# Minibinder variants against a TIGR00725 family protein

The target was a TIGR00725 family protein. Its site was a mostly helical surface, with aromatic and aliphatic side chains bordered by charged ones.

Target sequence: MRTIVAVCGSDADDVKLSLVMLEAAEKVGSGIATRGGVLVCGGRGGVMEAACRGAKSMGGLTVGLLPTSKQEANAFVDVPISTGLGMRRNFLVVHAADVVIAIGGRWGTLSEIAFALIFGKPVVLLAGTGGCVNELASGRLMKESEGLLYVAWSADEAVKKAFSLCPE

Starting binder: SRSMEGLTTGEKVRRANADYRQYQRIIKHLLVFIREFGVKNGGDEAMADLVSRGITEMMPAVKAANIARVREIRAAA

Computed backbone of the complex, before any changes:
Amino acid sequence: MRTIVAVCGSDADDVKLSLVMLEAAEKVGSGIATRGGVLVCGGRGGVMEAACRGAKSMGGLTVGLLPTSKQEANAFVDVPISTGLGMRRNFLVVHAADVVIAIGGRWGTLSEIAFALIFGKPVVLLAGTGGCVNELASGRLMKESEGLLYVAWSADEAVKKAFSLCPE
Amino acid sequence: SRSMEGLTTGEKVRRANADYRQYQRIIKHLLVFIREFGVKNGGDEAMADLVSRGITEMMPAVKAANIARVREIRAAA
């Protein structure tokens, strides 16, 4: 069974979306694909699109769980799934995954991190990417979430950590 | 990472209950973080409410899951 890695992060309409986030997301996506994982995400733009693009560049499989219509999917989603759940589809993204990698982000990403922790799914925060990820990485929740919440400082470290946390 | 191989029944039960207490702490700090994030960053109060209520509504299921986990540990002894 292939490891399923959720990638969560800033969407295209985030005013704080940065080249740092997009470059990191692309490298995360390619790393997932290189290790034989399946990338799952919300299927929209920004971090999600960059991660899907990175995975596709290495021949990986990408799954998008869209809020309303599969036509919302970015061009690099292989399997676009319309959920009809609106923003509640974020629960499905993290529930489907074995591990979560989070890059920047605001409320959508925060919801995914929160529910991953509640589901007992490990989360790797890619520090230095801004948004809720940076605030979480420097906050008190890190100590309370020992064994579930991790910090990585590069895309390669994040992917290696994610795969090390999954059962063989 | 929290394998229970090699633990006695009592140790397994203590581990299960410690995991449950950790979830309670995680939930407490998540709710604080969500509130503080909203104050600092502004934005989607409806999303903040949805996330906070979703977390709170899951508490009974998490408690029931721990009860079931302890029961399974004892039955396997």

All structures, and all verdicts on binding, were computed rather than measured. The binder had 77 residues, so higher residue numbers always belong to the target. Each variant was built on the current lead, the best design up to that point, and compared with it.

## Helix 1 and the target's E135

Variant 1 was F37V+K40I. In helix 1, F37 had lain against target R106, W107, L110, C132 and E135, and K40 against E135. Checked in silico, the pair looked like a large downgrade. No reliable binding pose emerged, perhaps because valine could not cover the same surface as the ring.

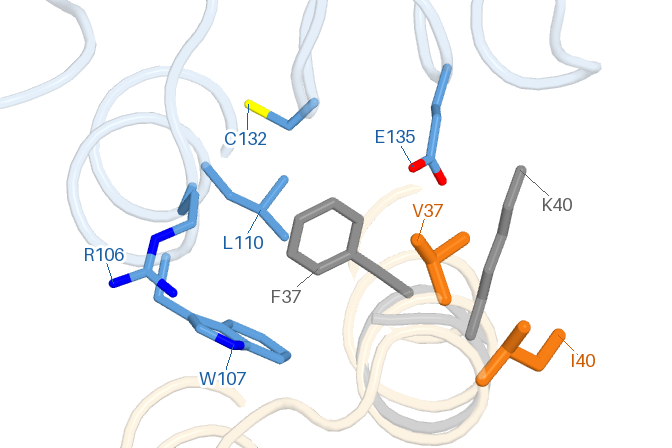
F37V+K40I laid onto the earlier pose, with old side chains gray, new ones orange, and target residues, including W107, L110 and E135, blue. Throughout, dashed lines are the polar contacts of just the one model drawn; the description keeps to bonds found in a majority of the models.

Variant 2 was K40R+A61V. K40 had rested on target E135, while A61 in helix 2 had no steady partner. Carrying both swaps, the binder was predicted to be stronger and became the current lead. R40 formed a salt bridge with E135, a plausible source of the gain, though the swaps were not separated. V61 made no lasting contact.

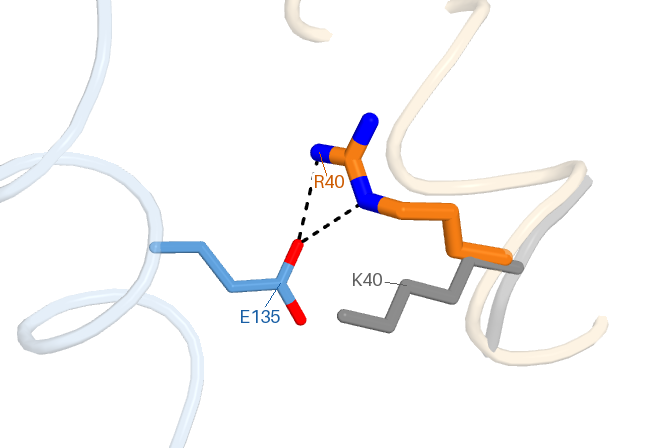
K40R beside target E135.

Variant 3 was Q22H+F37L. Q22 had hydrogen-bonded to the backbone of target E144 and E146, and F37 had touched W107, L110, C132 and E135. The computed call was far worse. The pose was uncertain, so neither swap could be singled out.

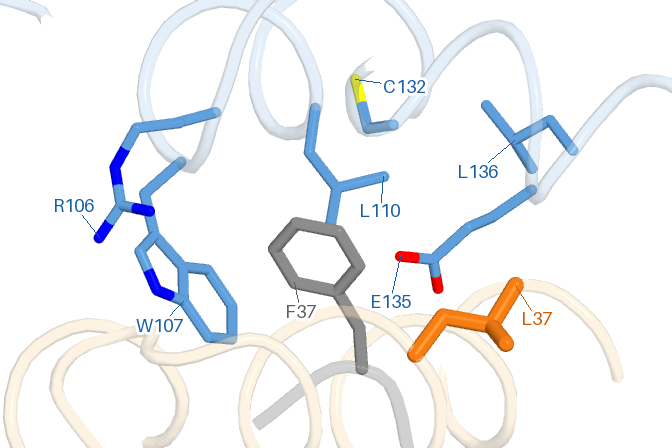
F37L laid onto the earlier pose near target W107, L110 and C132.

Variant 4, I26T+F37H+R40P, changed I26, which had touched target L117 and S145, along with the F37 ring and the arginine bridging to E135. It was notable for sharply impairing predicted binding. No dependable pose remained. Polar replacements probably weakened the packing, and proline may have disturbed the helix end.

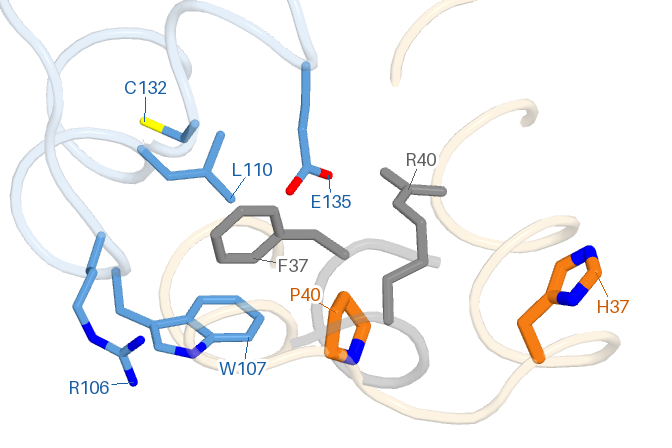
F37H+R40P laid onto the earlier pose near target W107, C132 and E135.

## Helix 2 and the target's S111

Variant 5 was V51W+G54Q, both in helix 2. V51 had touched only target S111, and G54 had no steady contact. In silico this looked like an upgrade, and it became the current lead. W51 spread over M87, F91, W107 and S111, while Q54 hydrogen-bonded to R88 and leaned on F115. Both larger side chains seemed to fill unused space.

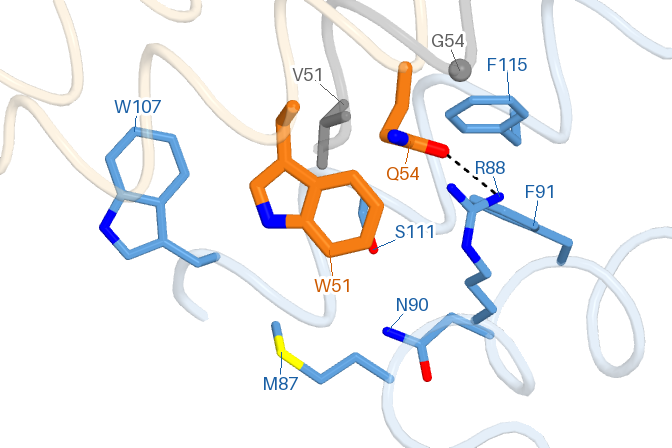
V51W+G54Q among target M87, R88, F91, W107 and F115.

Variant 6 was M4D+W51V. Loop residue M4 had no regular partner, whereas W51 had covered target M87, F91, W107 and S111. With these swaps, the binder was expected to be weaker than the current lead. V51 reached only W107 and S111, and the Q54 bond to R88 disappeared, suggesting that lost bulk was responsible.

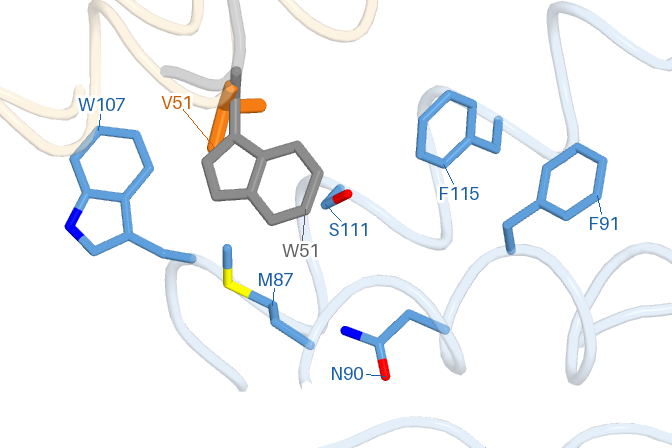
W51V near target M87, F91, W107 and S111.

Variant 7 was W51V+I55L+A65K. Beside the W51 patch, I55 had met target A114, F115 and I118, while A65 had no stable contact. The prediction came out far worse. V51 touched S111 and F115, L55 kept only I118, and K65 found no partner. Thinner packing on neighboring helical turns may have compounded the loss.

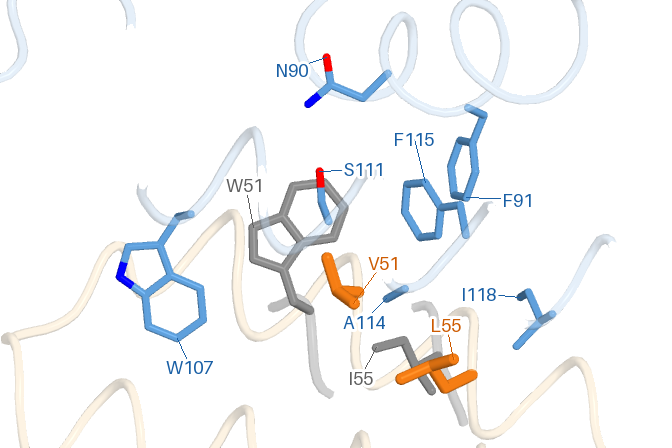
W51V+I55L facing target S111, A114, F115 and I118.

## Packing across both helices

Variant 8 was F33I+M47L. F33 in helix 1 had contacted target L110, E135 and L136, and M47 in helix 2 had contacted M87 and W107. The pair merited attention because it badly impaired modelled binding. The binder could not be placed reliably, so contacts offered no explanation.

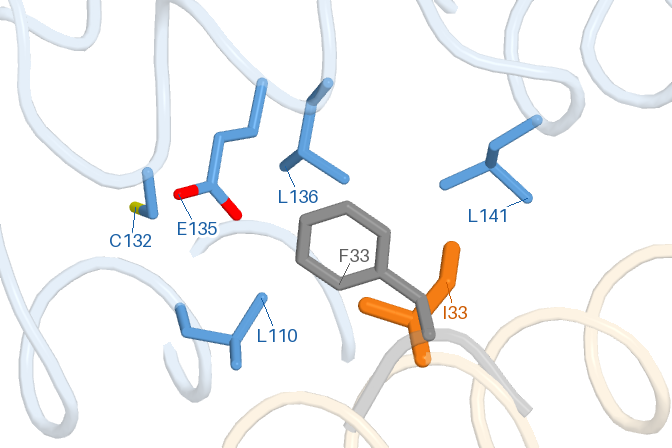
F33I near target L110, E135 and L136.

Variant 9 was R25K+M47T. R25 had formed a salt bridge with target E144, and M47 had lain on M87 and W107. Checked computationally, it looked like a downgrade. K25 only grazed E144 despite keeping the charge, and T47 lost M87. Both replacements may have lacked reach.

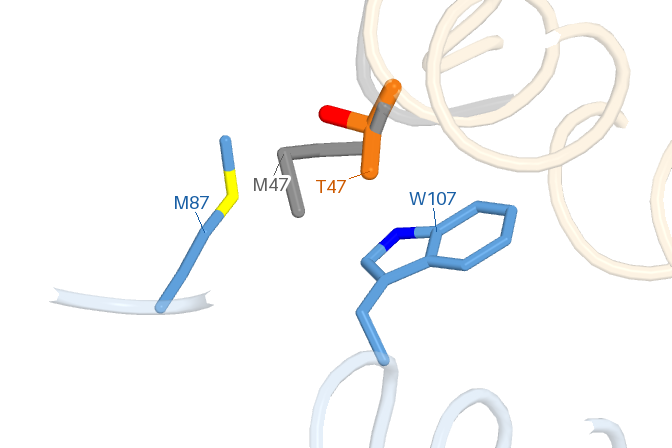
M47T beside target M87 and W107.

Variant 10 was W51V+I55L+A68R. W51 and I55 had covered target residues from M87 to I118, while A68 had no steady contact. So altered, the binder was predicted to be much weaker. V51 retained only S111, L55 only I118, and R68 engaged nothing, again pointing to sparse helix 2 packing.

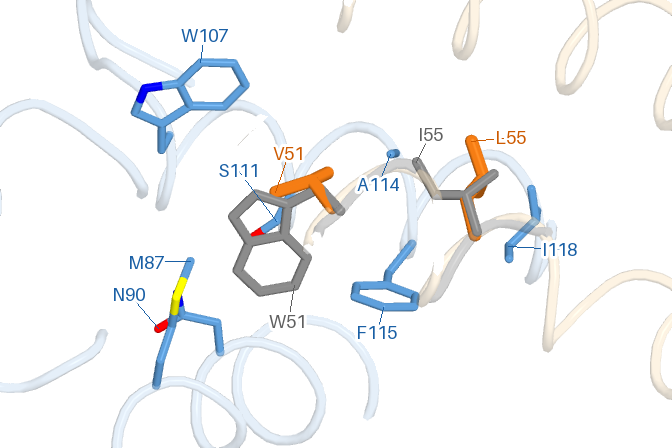
W51V+I55L near target W107, S111, F115 and I118.

Variant 11 was R25Y+F33V. R25 had paired with target E144, and F33 had sat on L110, E135 and L136. The modelled verdict was far worse. Y25 hardly reached E144 and V33 kept only L136, so lost charge and lost ring surface could both have contributed.

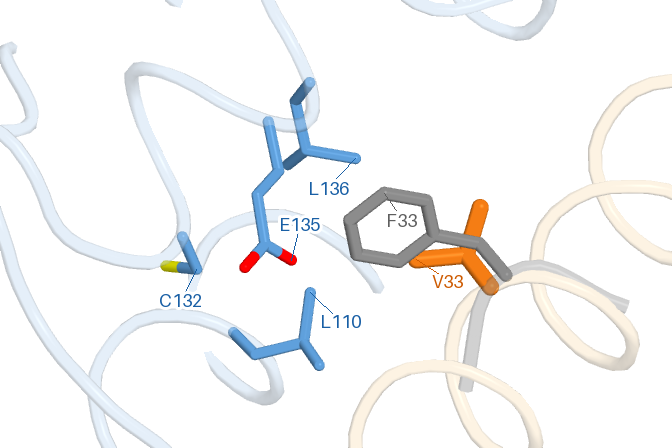
F33V facing target L110, E135 and L136.

## Around the target's I118

Variant 12 was I27H+I55L+A65K. I27 had touched target I118, I55 had touched A114, F115 and I118, and A65 had been unengaged. The set was worth a look because it improved predicted binding, and it became the current lead. H27 only brushed I118, L55 kept all its partners, and K65 hydrogen-bonded to the F119 backbone. Binder Y23 also gained target L148, while H29 and F33 gained L141. These additions may explain the result, but no swap was isolated.

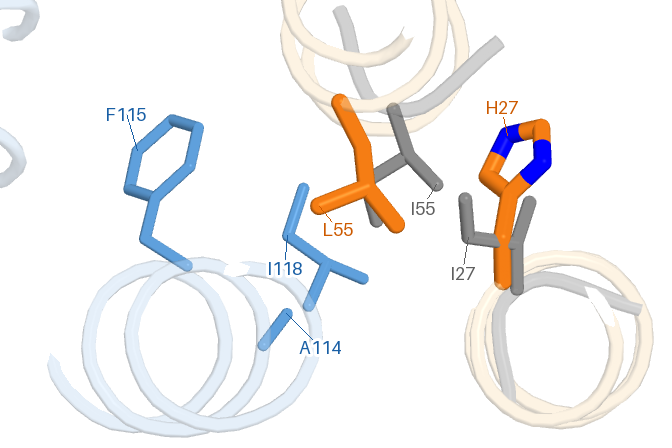
I55L+I27H around target A114, F115 and I118.

Variant 13 was H29N+L55I. H29 had rested on target L141 and E144, and L55 on A114, F115 and I118. In silico it looked like a wash, and the current lead stayed. N29 kept E144, and I55 kept A114 and F115, suggesting that either isomer could serve at position 55.

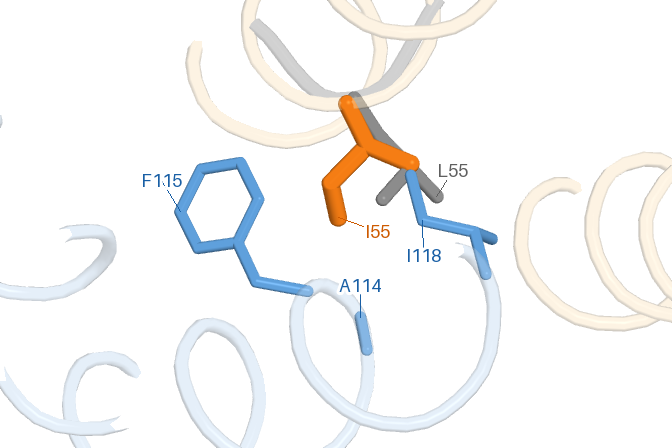
L55I beside target A114, F115 and I118.

Variant 14 was Y23K+W51V. Y23 had contacted target I118, G120 and L148, and W51 had contacted M87, W107, S111 and F115. Carrying these, the binder was predicted to be about as strong as the current lead, which was retained. K23 kept only I118, and V51 kept W107 and S111. Binder M47 regained M87, perhaps compensating, but the contacts did not fully explain why valine was tolerated here.

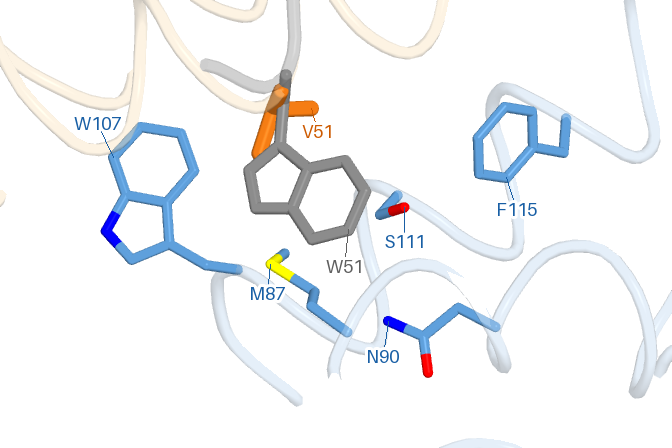
W51V near target M87, W107, S111 and F115.

Variant 15 was Y23N+M47L+W51T. It replaced the same two aromatics, which had lain around target I118 and S111, plus M47, which had touched W107. The computed call was worse. N23 hydrogen-bonded to the L117 and I118 backbone, L47 touched M87 and W107, and T51 touched S111 and F115. Small, polar threonine may have suited this largely hydrophobic patch poorly.

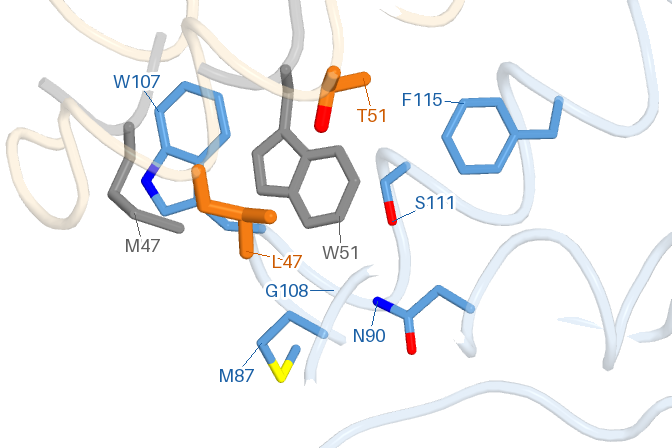
W51T+M47L among target M87, W107, S111 and F115.

## The edges of the site

Variant 16 was I26K+D44W. I26 had nestled against target L117 and S145, and loop residue D44 had hydrogen-bonded to W107. The pair stood out for severely impairing predicted binding. No convincing pose was found. A charge beside L117, or a bulky ring replacing the aspartate, could have been the cause.

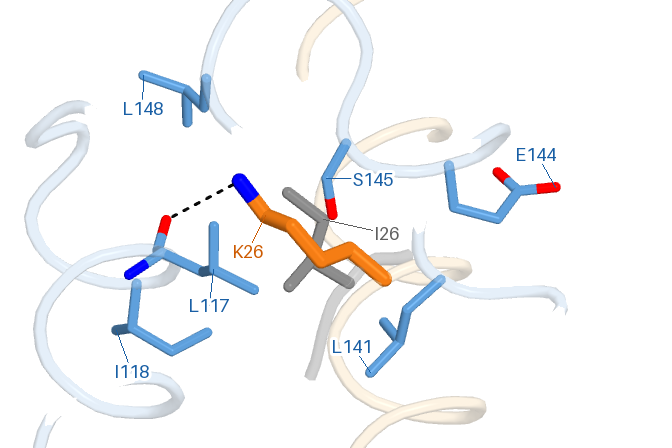
I26K near target L117, L141 and S145.

Variant 17 was T8S+Y23R+R40A. Loop residue T8 had no steady partner, Y23 had touched target I118, G120 and L148, and R40 had bridged to E135. Checked in silico, it looked about even and was not kept. R23 still reached I118 and G120, while A40 lost the salt bridge, which therefore seemed dispensable in this setting.

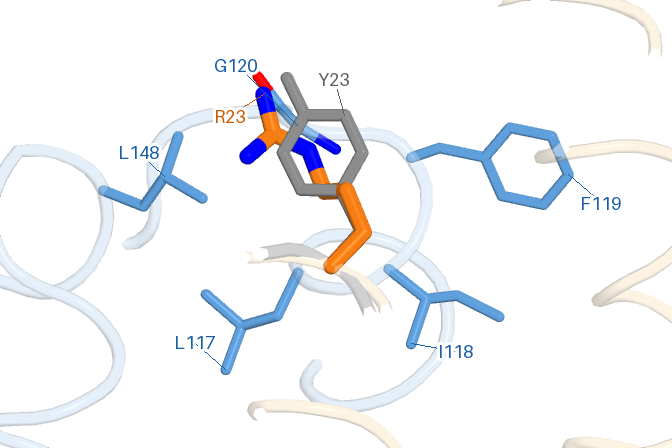
Y23R beside target I118, G120 and L148.

Variant 18 was Q22K+A48F+Q54D. Q22 had bonded to the backbone of target E144 and E146, A48 had touched W107, and Q54 had bonded to R88. With all three swaps, the binder was expected to be far weaker. K22 kept only the E146 bond and F48 scarcely met W107, although D54 formed a salt bridge with R88. Binder H29 and F33 lost L141, hinting at a shifted fit that the new bridge could not offset.

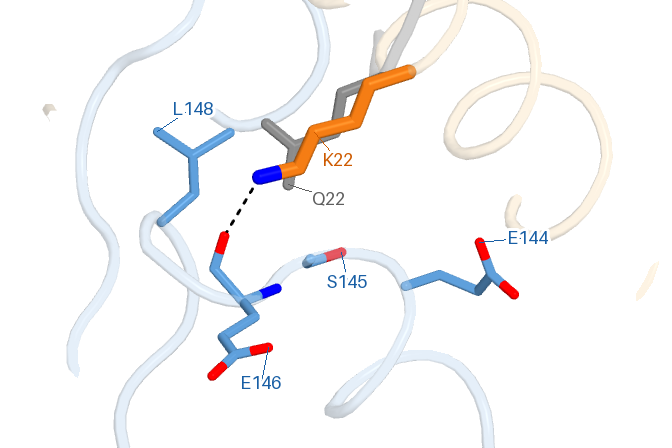
Q22K near target E144, S145 and E146.

## The whole interface

The best design was variant 12, carrying I27H+K40R+V51W+G54Q+I55L+A61V+A65K. It was predicted to bind far better than the start, with a confidently modelled interface.

Final binder: SRSMEGLTTGEKVRRANADYRQYQRIHKHLLVFIREFGVRNGGDEAMADLWSRQLTEMMPVVKAKNIARVREIRAAA

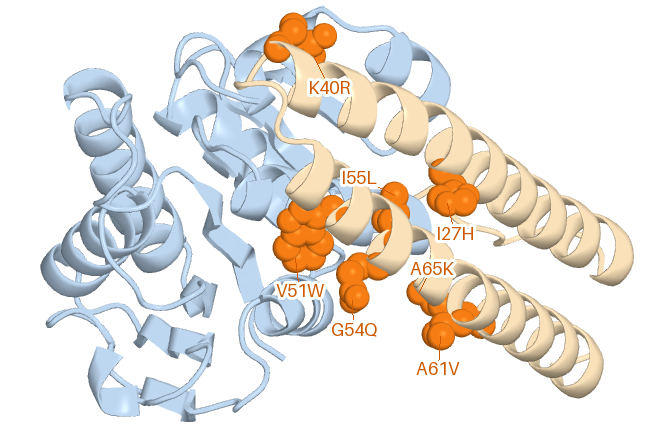
The final complex, with the target pale blue, the binder pale orange and side chains that differ from the start as orange spheres.

On binder helix 1, the predictions favored phenylalanines at 33 and 37 over the patch formed by target W107, L110 and L136, and a hydrophobic residue at 26 against L117. At the edge, they favored Q22 for backbone hydrogen bonds and R25 to pair with target E144.

On helix 2, they favored tryptophan at 51 across target M87, W107, S111 and F115, although valine was tolerated once. They also favored glutamine at 54 toward R88 and leucine or isoleucine at 55. Binder D44, M47 and the small A48 surrounded target W107, while positions 23, 29 and 40 appeared more forgiving.

The predictions disfavored variants with smaller side chains at 33 or 37, polar ones at 26, threonine at 47 or 51, or bulky rings at 44 or 48. Since every variant combined swaps, these single-position preferences remained inferences.